# Fitting a minibinder to a helical site on a Fido domain

How do you cover a surface where greasy side chains sit right beside amides and charges? Burying hydrocarbon pays, but a polar group stripped of water needs a new partner. That was the problem for a 70-residue minibinder against a Fido domain-containing protein from Rhizobium sp. AQ_MP.

Target sequence: MGVLACRLIVALSRAHAFIQGNKRNAWLSGVMFLNINGYDIVLPSIEANQFIGEEMTKVIRREVTEAVFLTHLDRFIVTL

Starting binder: MSIEEIIKELLSKFSEEELEFFREFIENMDKGSDEEYLKRLFRKFLEKFGPKSAEYFHLLFIFLAALANQ

A model of the two together, with the target as the first chain:
Amino acid sequence: MGVLACRLIVALSRAHAFIQGNKRNAWLSGVMFLNINGYDIVLPSIEANQFIGEEMTKVIRREVTEAVFLTHLDRFIVTL
Amino acid sequence: MSIEEIIKELLSKFSEEELEFFREFIENMDKGSDEEYLKRLFRKFLEKFGPKSAEYFHLLFIFLAALANQ
């Protein structure tokens, strides 16, 4: 489930469909996908939010791989 | 099918109550409501109308964003 959510987030971000709010909208889409499938992402701190936001920018720019980005997301994915 | 046609088809799946809920979500998004509040609104929709309706909601969200970029 995390793999598919990660692929969706990255694909929507890179589609470059949005200049403003693109990361937020791609992220919300990933959360919706997870929620529909019985999961959530919980970022427990301001530091975790900043870290994931920065890693998301890196994966969009292909500075890190989707696999690496998934390793960062996966520990925050919980069951509903 | 065009993006507009896809959106029309997806909207046809919604009852009036579902449409009102989706409109409220978009309005809150447009006035800059934070991400956590938007997540809570979506969660309420999922709980009230079930996962199938939530799939249509999710697709509508994606395709409206794509349309706005044309």

All structures and binding changes here were computed predictions, not measurements. Each mutant was made from, and compared with, the best design so far, which I'll call the parent.

## 1. P51A

In mutant P51A, predicted binding was about preserved. Proline and alanine, on binder helix 4, both only grazed target I36, so there was apparently little to lose. Proline stayed.

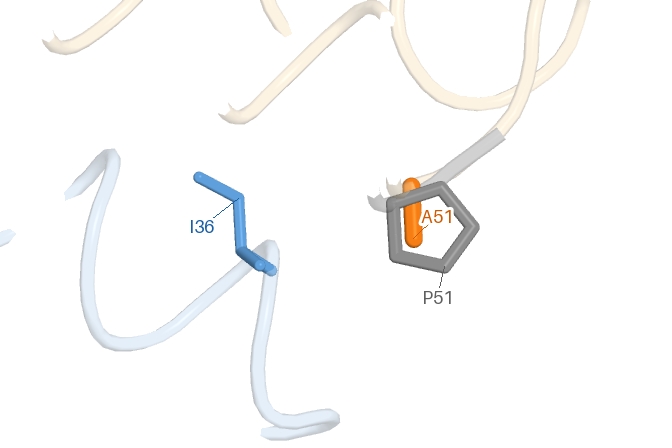
P51A near target I36, with the old side chain gray, the new one orange and target residues blue. Throughout, dashed lines are the polar contacts of just the one model drawn; the text goes by what most predictions agree on, which may be fewer bonds.

## 2. R43W/A54I

The predicted effect of R43W/A54I was strongly unfavorable. Binder R43, on helix 3, had formed a salt bridge with target D40, hydrogen-bonded to target N35 and touched target L80. Binder A54, on helix 4, had rested against target I36. The mutant could not be placed reliably, and either substitution might have been responsible.

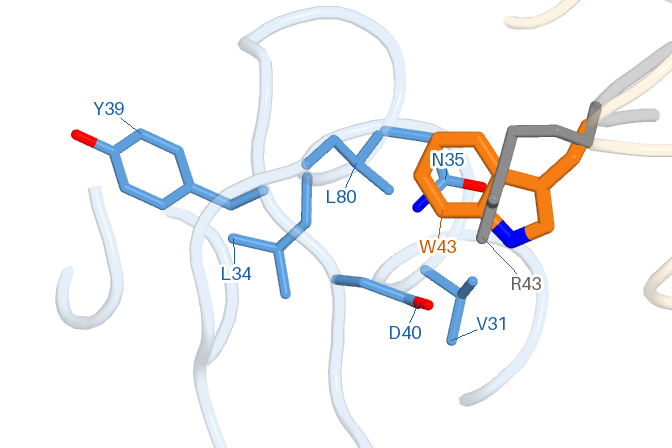
R43W laid onto the parent's pose, with target V31, L34, N35, Y39, D40 and L80.

## 3. F42M

F42M in the binder was predicted to weaken binding greatly. The helix 3 ring had covered target M32, N35 and I36, and methionine gave no trustworthy complex. Both are hydrophobic, so I infer that the ring's breadth and rigidity mattered.

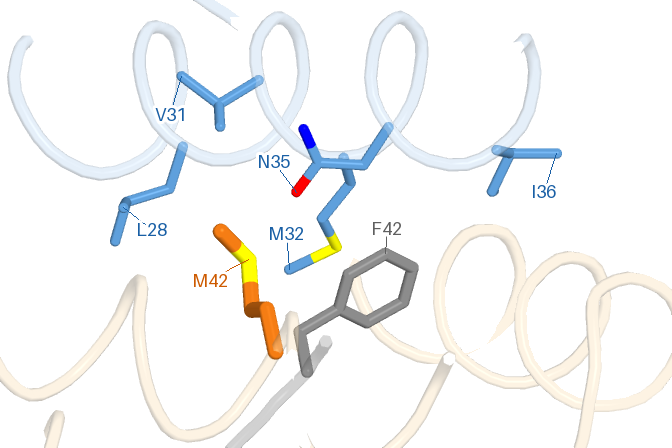
F42M with target L28, V31, M32, N35 and I36.

## 4. H58Y/F61V

The H58Y/F61V form was expected to grip far less tightly. On binder helix 4, H58 had hydrogen-bonded to the side chain and backbone of target S29, amid target M32, F33 and I36. Binder F61 had covered target N25, L28, S29 and M32. Tyrosine may have been too large, or valine too small.

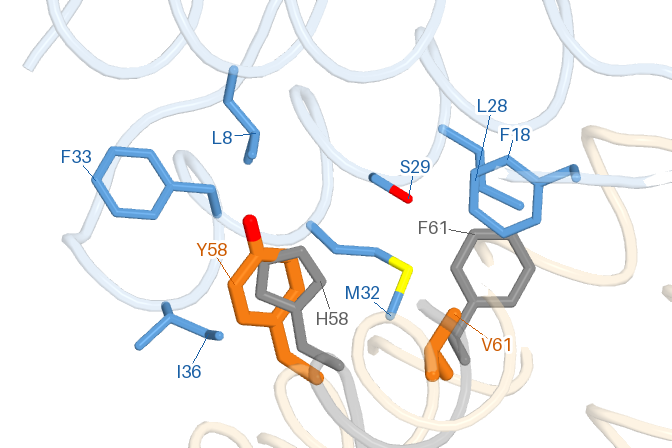
H58Y/F61V with target L8, F18, L28, S29, M32, F33 and I36.

## 5. R43E

With R43E, modelled binding deteriorated sharply versus the parent. No dependable structure emerged, but consider the charges: an acid replaced the salt-bridge partner of target D40, plausibly turning attraction into repulsion.

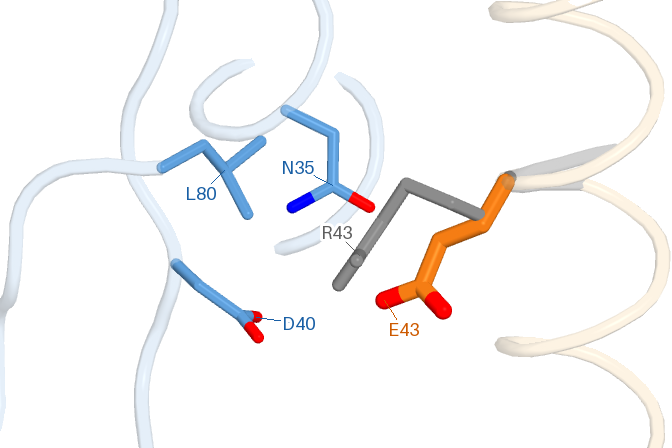
R43E laid onto the parent's pose, with target N35, D40 and L80.

## 6. R43S/A54V

R43S/A54V was computed to be strongly affinity-lowering. Serine probably could not reach target N35 and D40 as arginine had, while valine added bulk near target I36. The two effects could not be separated.

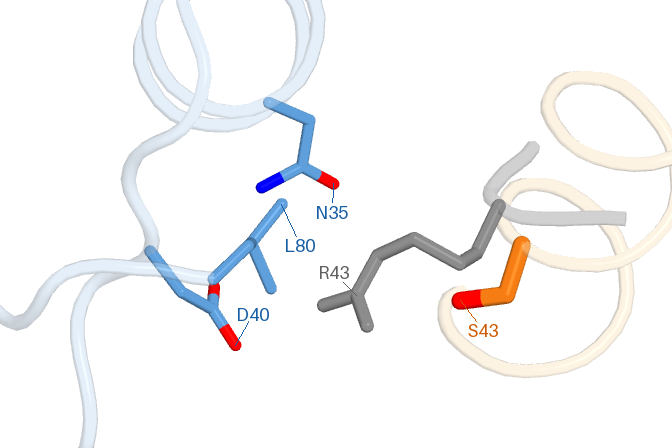
R43S laid onto the parent's pose, with target N35, D40 and L80.

## 7. F61Q/N69M

In mutant F61Q/N69M, predicted binding was greatly diminished. Binder N69, at the end of helix 4, had merely brushed target H16 and A17. I therefore suspect the loss of the ring over target L28 and M32, though that substitution was never isolated.

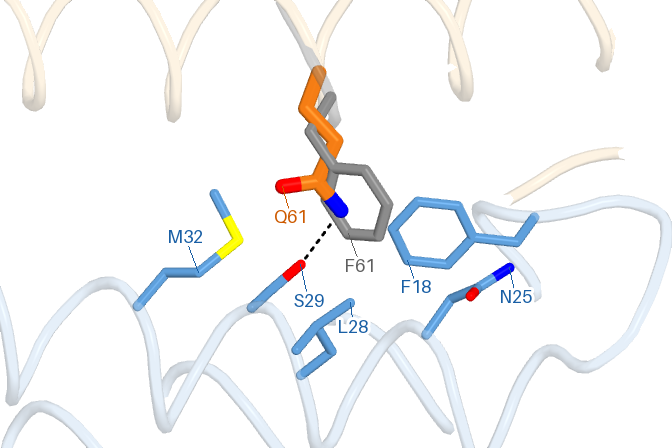
F61Q with target F18, N25, L28, S29 and M32.

## 8. A54L

The computed effect of A54L was strongly unfavorable. Alanine had sat against target I36, and leucine left the binder's placement uncertain. Tight space would explain this, and would fit the mutants carrying isoleucine or valine here.

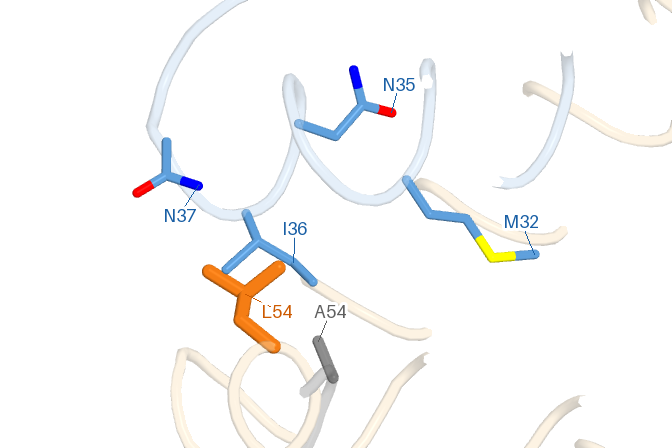
A54L laid onto the parent's pose, with target M32, N35, I36 and N37.

## 9. L46Q

L46Q in the binder weakened predicted binding. This helix 3 leucine had leaned on target N35, and glutamine yielded no reliable arrangement. Perhaps a nonpolar surface suited this spot better than another amide.

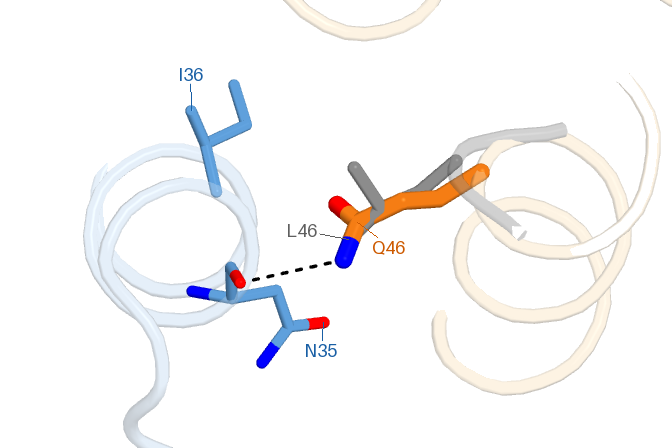
L46Q with target N35 and I36.

## 10. L38K/F61K

The L38K/F61K form was predicted to hold the target far less tightly. Binder L38, on helix 3, and binder F61 had both contacted target L28. Burying charges against that hydrocarbon would probably be costly, though neither lysine was tested alone.

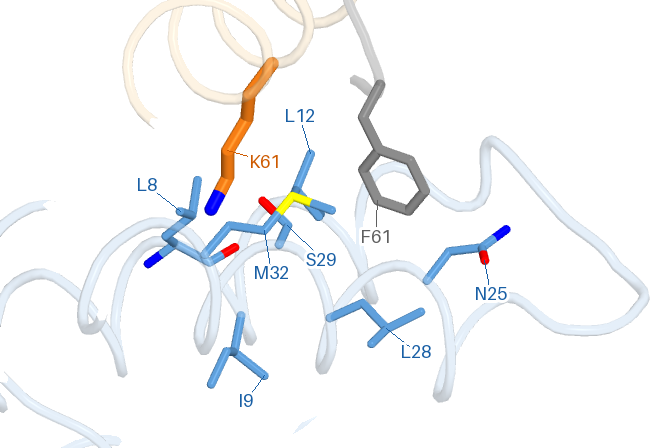
F61K laid onto the parent's pose, with target L8, I9, L12, N25, L28, S29 and M32.

## 11. E35V/R40N

With E35V/R40N, modelled binding improved, and this mutant became the parent. On helix 3, binder E35 had touched and hydrogen-bonded to target W27; valine instead nestled against target R24 and L28. Binder position 40 had no consistent contact before or after. That points toward valine's nonpolar packing without proving it.

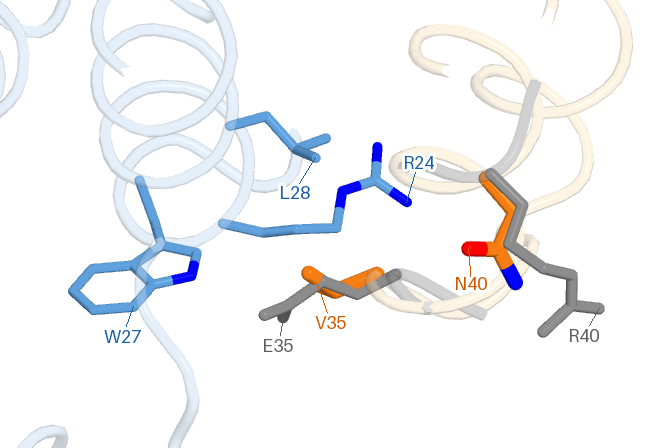
E35V/R40N with target R24, W27 and L28.

## 12. R43I/P51K

R43I/P51K was predicted to be affinity-enhancing, and both substitutions were carried forward. Isoleucine kept contact with target N35 but gave up the salt bridge to target D40, while lysine met target I36 more fully than proline had. Binder K39 gained packing against target D40, and binder S33 lost its backbone hydrogen bond to target R24. So the arginine was dispensable, at least in this combination.

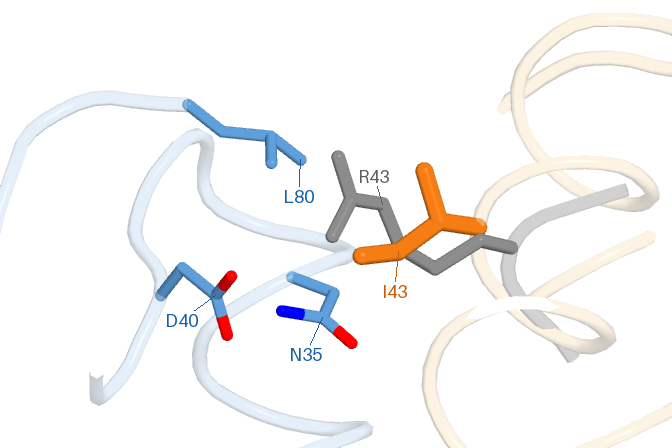
R43I with target N35, D40 and L80.

## 13. A66L

In mutant A66L, computed binding was roughly preserved. On helix 4, leucine only skimmed target A17, as alanine had, so the extra bulk apparently bought nothing. The parent stayed.

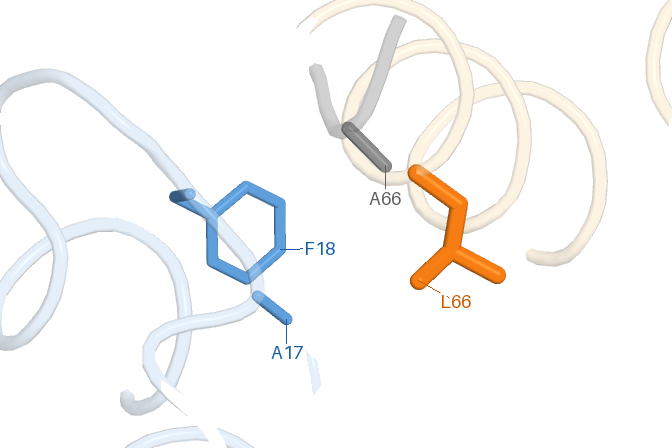
A66L with target A17 and F18.

## 14. F42L/H58Q

The expected effect of F42L/H58Q was strongly unfavorable. It removed both the ring over target M32, N35 and I36 and the histidine bonded to target S29. Leucine is greasy and glutamine can hydrogen-bond, so shape presumably mattered at one position or both.

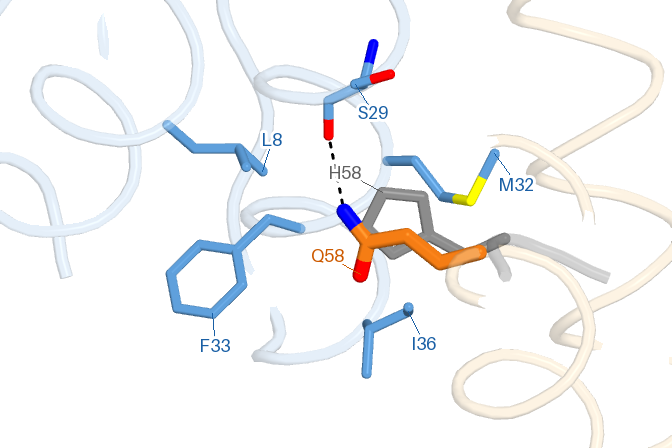
H58Q with target L8, S29, M32, F33 and I36.

## 15. V35D/I43L

V35D/I43L in the binder was predicted to weaken binding. Yet aspartate formed a salt bridge with target R24, and leucine reached target L80. The aspartate and binder M29 also met target L28, and binder S33 regained its bond to target R24. These contacts did not explain the loss.

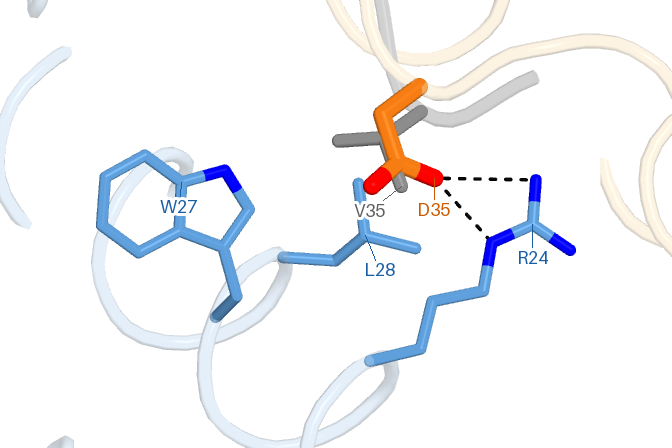
V35D with target R24, W27 and L28.

## 16. F57G

The F57G form was modelled as gripping far less tightly. The ring had lain against target M32. Glycine removed that cover and may also have destabilized binder helix 4.

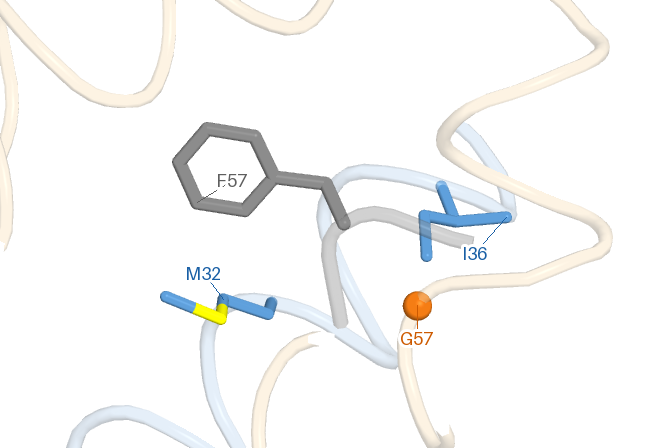
F57G laid onto the parent's pose, with target M32 and I36.

## 17. M29N

With M29N, predicted binding improved over the parent, and the substitution was kept. On helix 2, methionine had scarcely reached target R24 and N25. Asparagine hydrogen-bonded to both, and the backbone bond from binder S33 to target R24 returned. A short amide seemed to suit this polar edge.

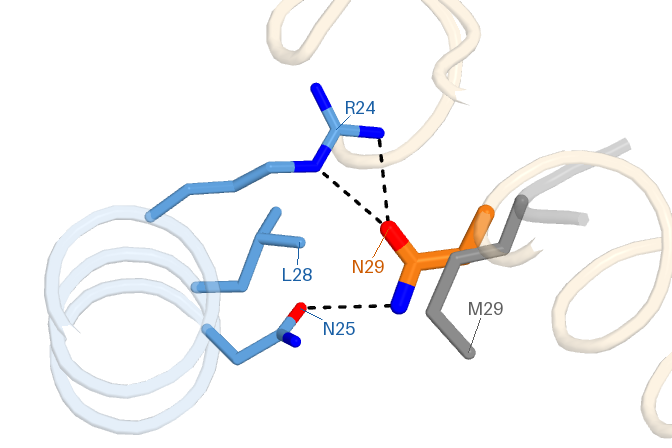
M29N with target R24, N25 and L28.

## 18. A66L

On this new parent, A66L was computed to be strongly affinity-lowering. The alanine had no persistent target contact, and the mutant could not be positioned with confidence. Contacts did not explain why a previously neutral substitution now cost so much.

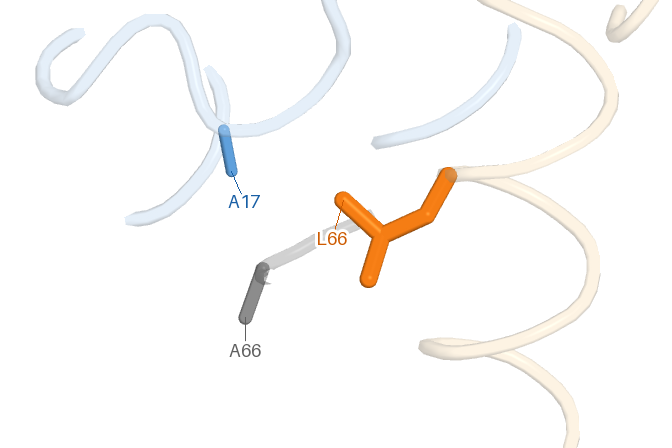
A66L laid onto the parent's pose, with target A17.

## 19. A68K

In mutant A68K, predicted binding was essentially preserved. Near the end of helix 4, both side chains only brushed target I19, presumably leaving lysine's charge in water. Alanine stayed.

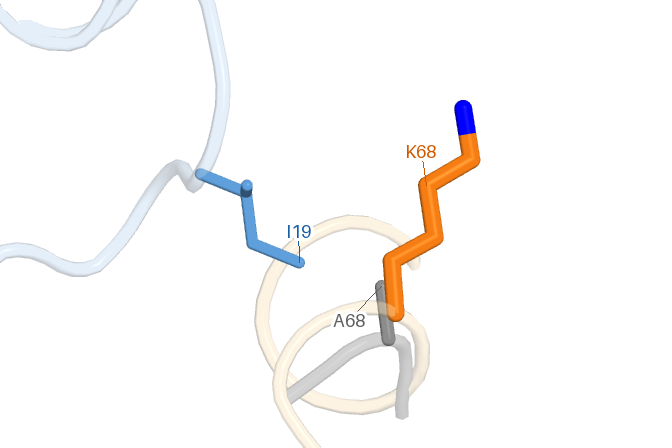
A68K with target I19.

## What this target wanted

The best design was mutant 17, carrying M29N/E35V/R40N/R43I/P51K. It was predicted to bind far better than the start, with a confidently modelled interface.

Final binder: MSIEEIIKELLSKFSEEELEFFREFIENNDKGSDVEYLKNLFIKFLEKFGKKSAEYFHLLFIFLAALANQ

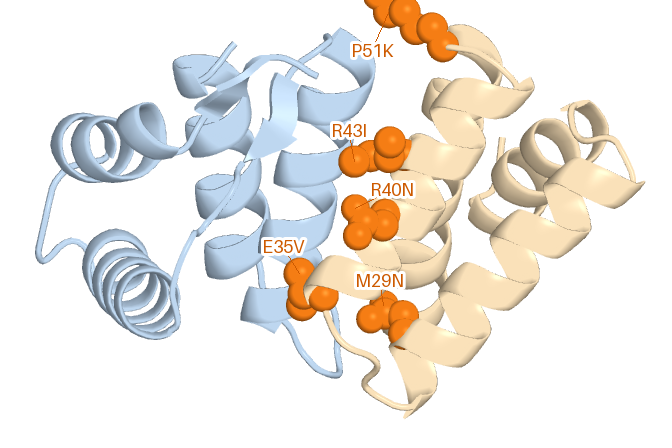
The final complex, with the target pale blue, the binder pale orange and side chains differing from the start as orange spheres.

So what should you take home? The predictions favored an aromatic core, with binder F25, F42, F57 and F61 around target M32, and binder H58 hydrogen-bonded to target S29. Beside it they favored nonpolar L38 and L46 and a small A54 on the binder. Binder K39 paired with target D40 and bonded to the backbone of target I41, although, like binder F25, it was never varied.

At the edges, the predictions favored a short amide at binder position 29, facing target R24 and N25. They also favored binder V35 with N40, and binder I43 with K51, though those gains were shown only as pairs.

They disfavored mutants that replaced core rings, enlarged binder position 54, put lysines against target L28, made binder position 46 polar or set an acid opposite target D40. Leucine at binder position 66 was neutral at best, and an added salt bridge was no guarantee of better predicted binding.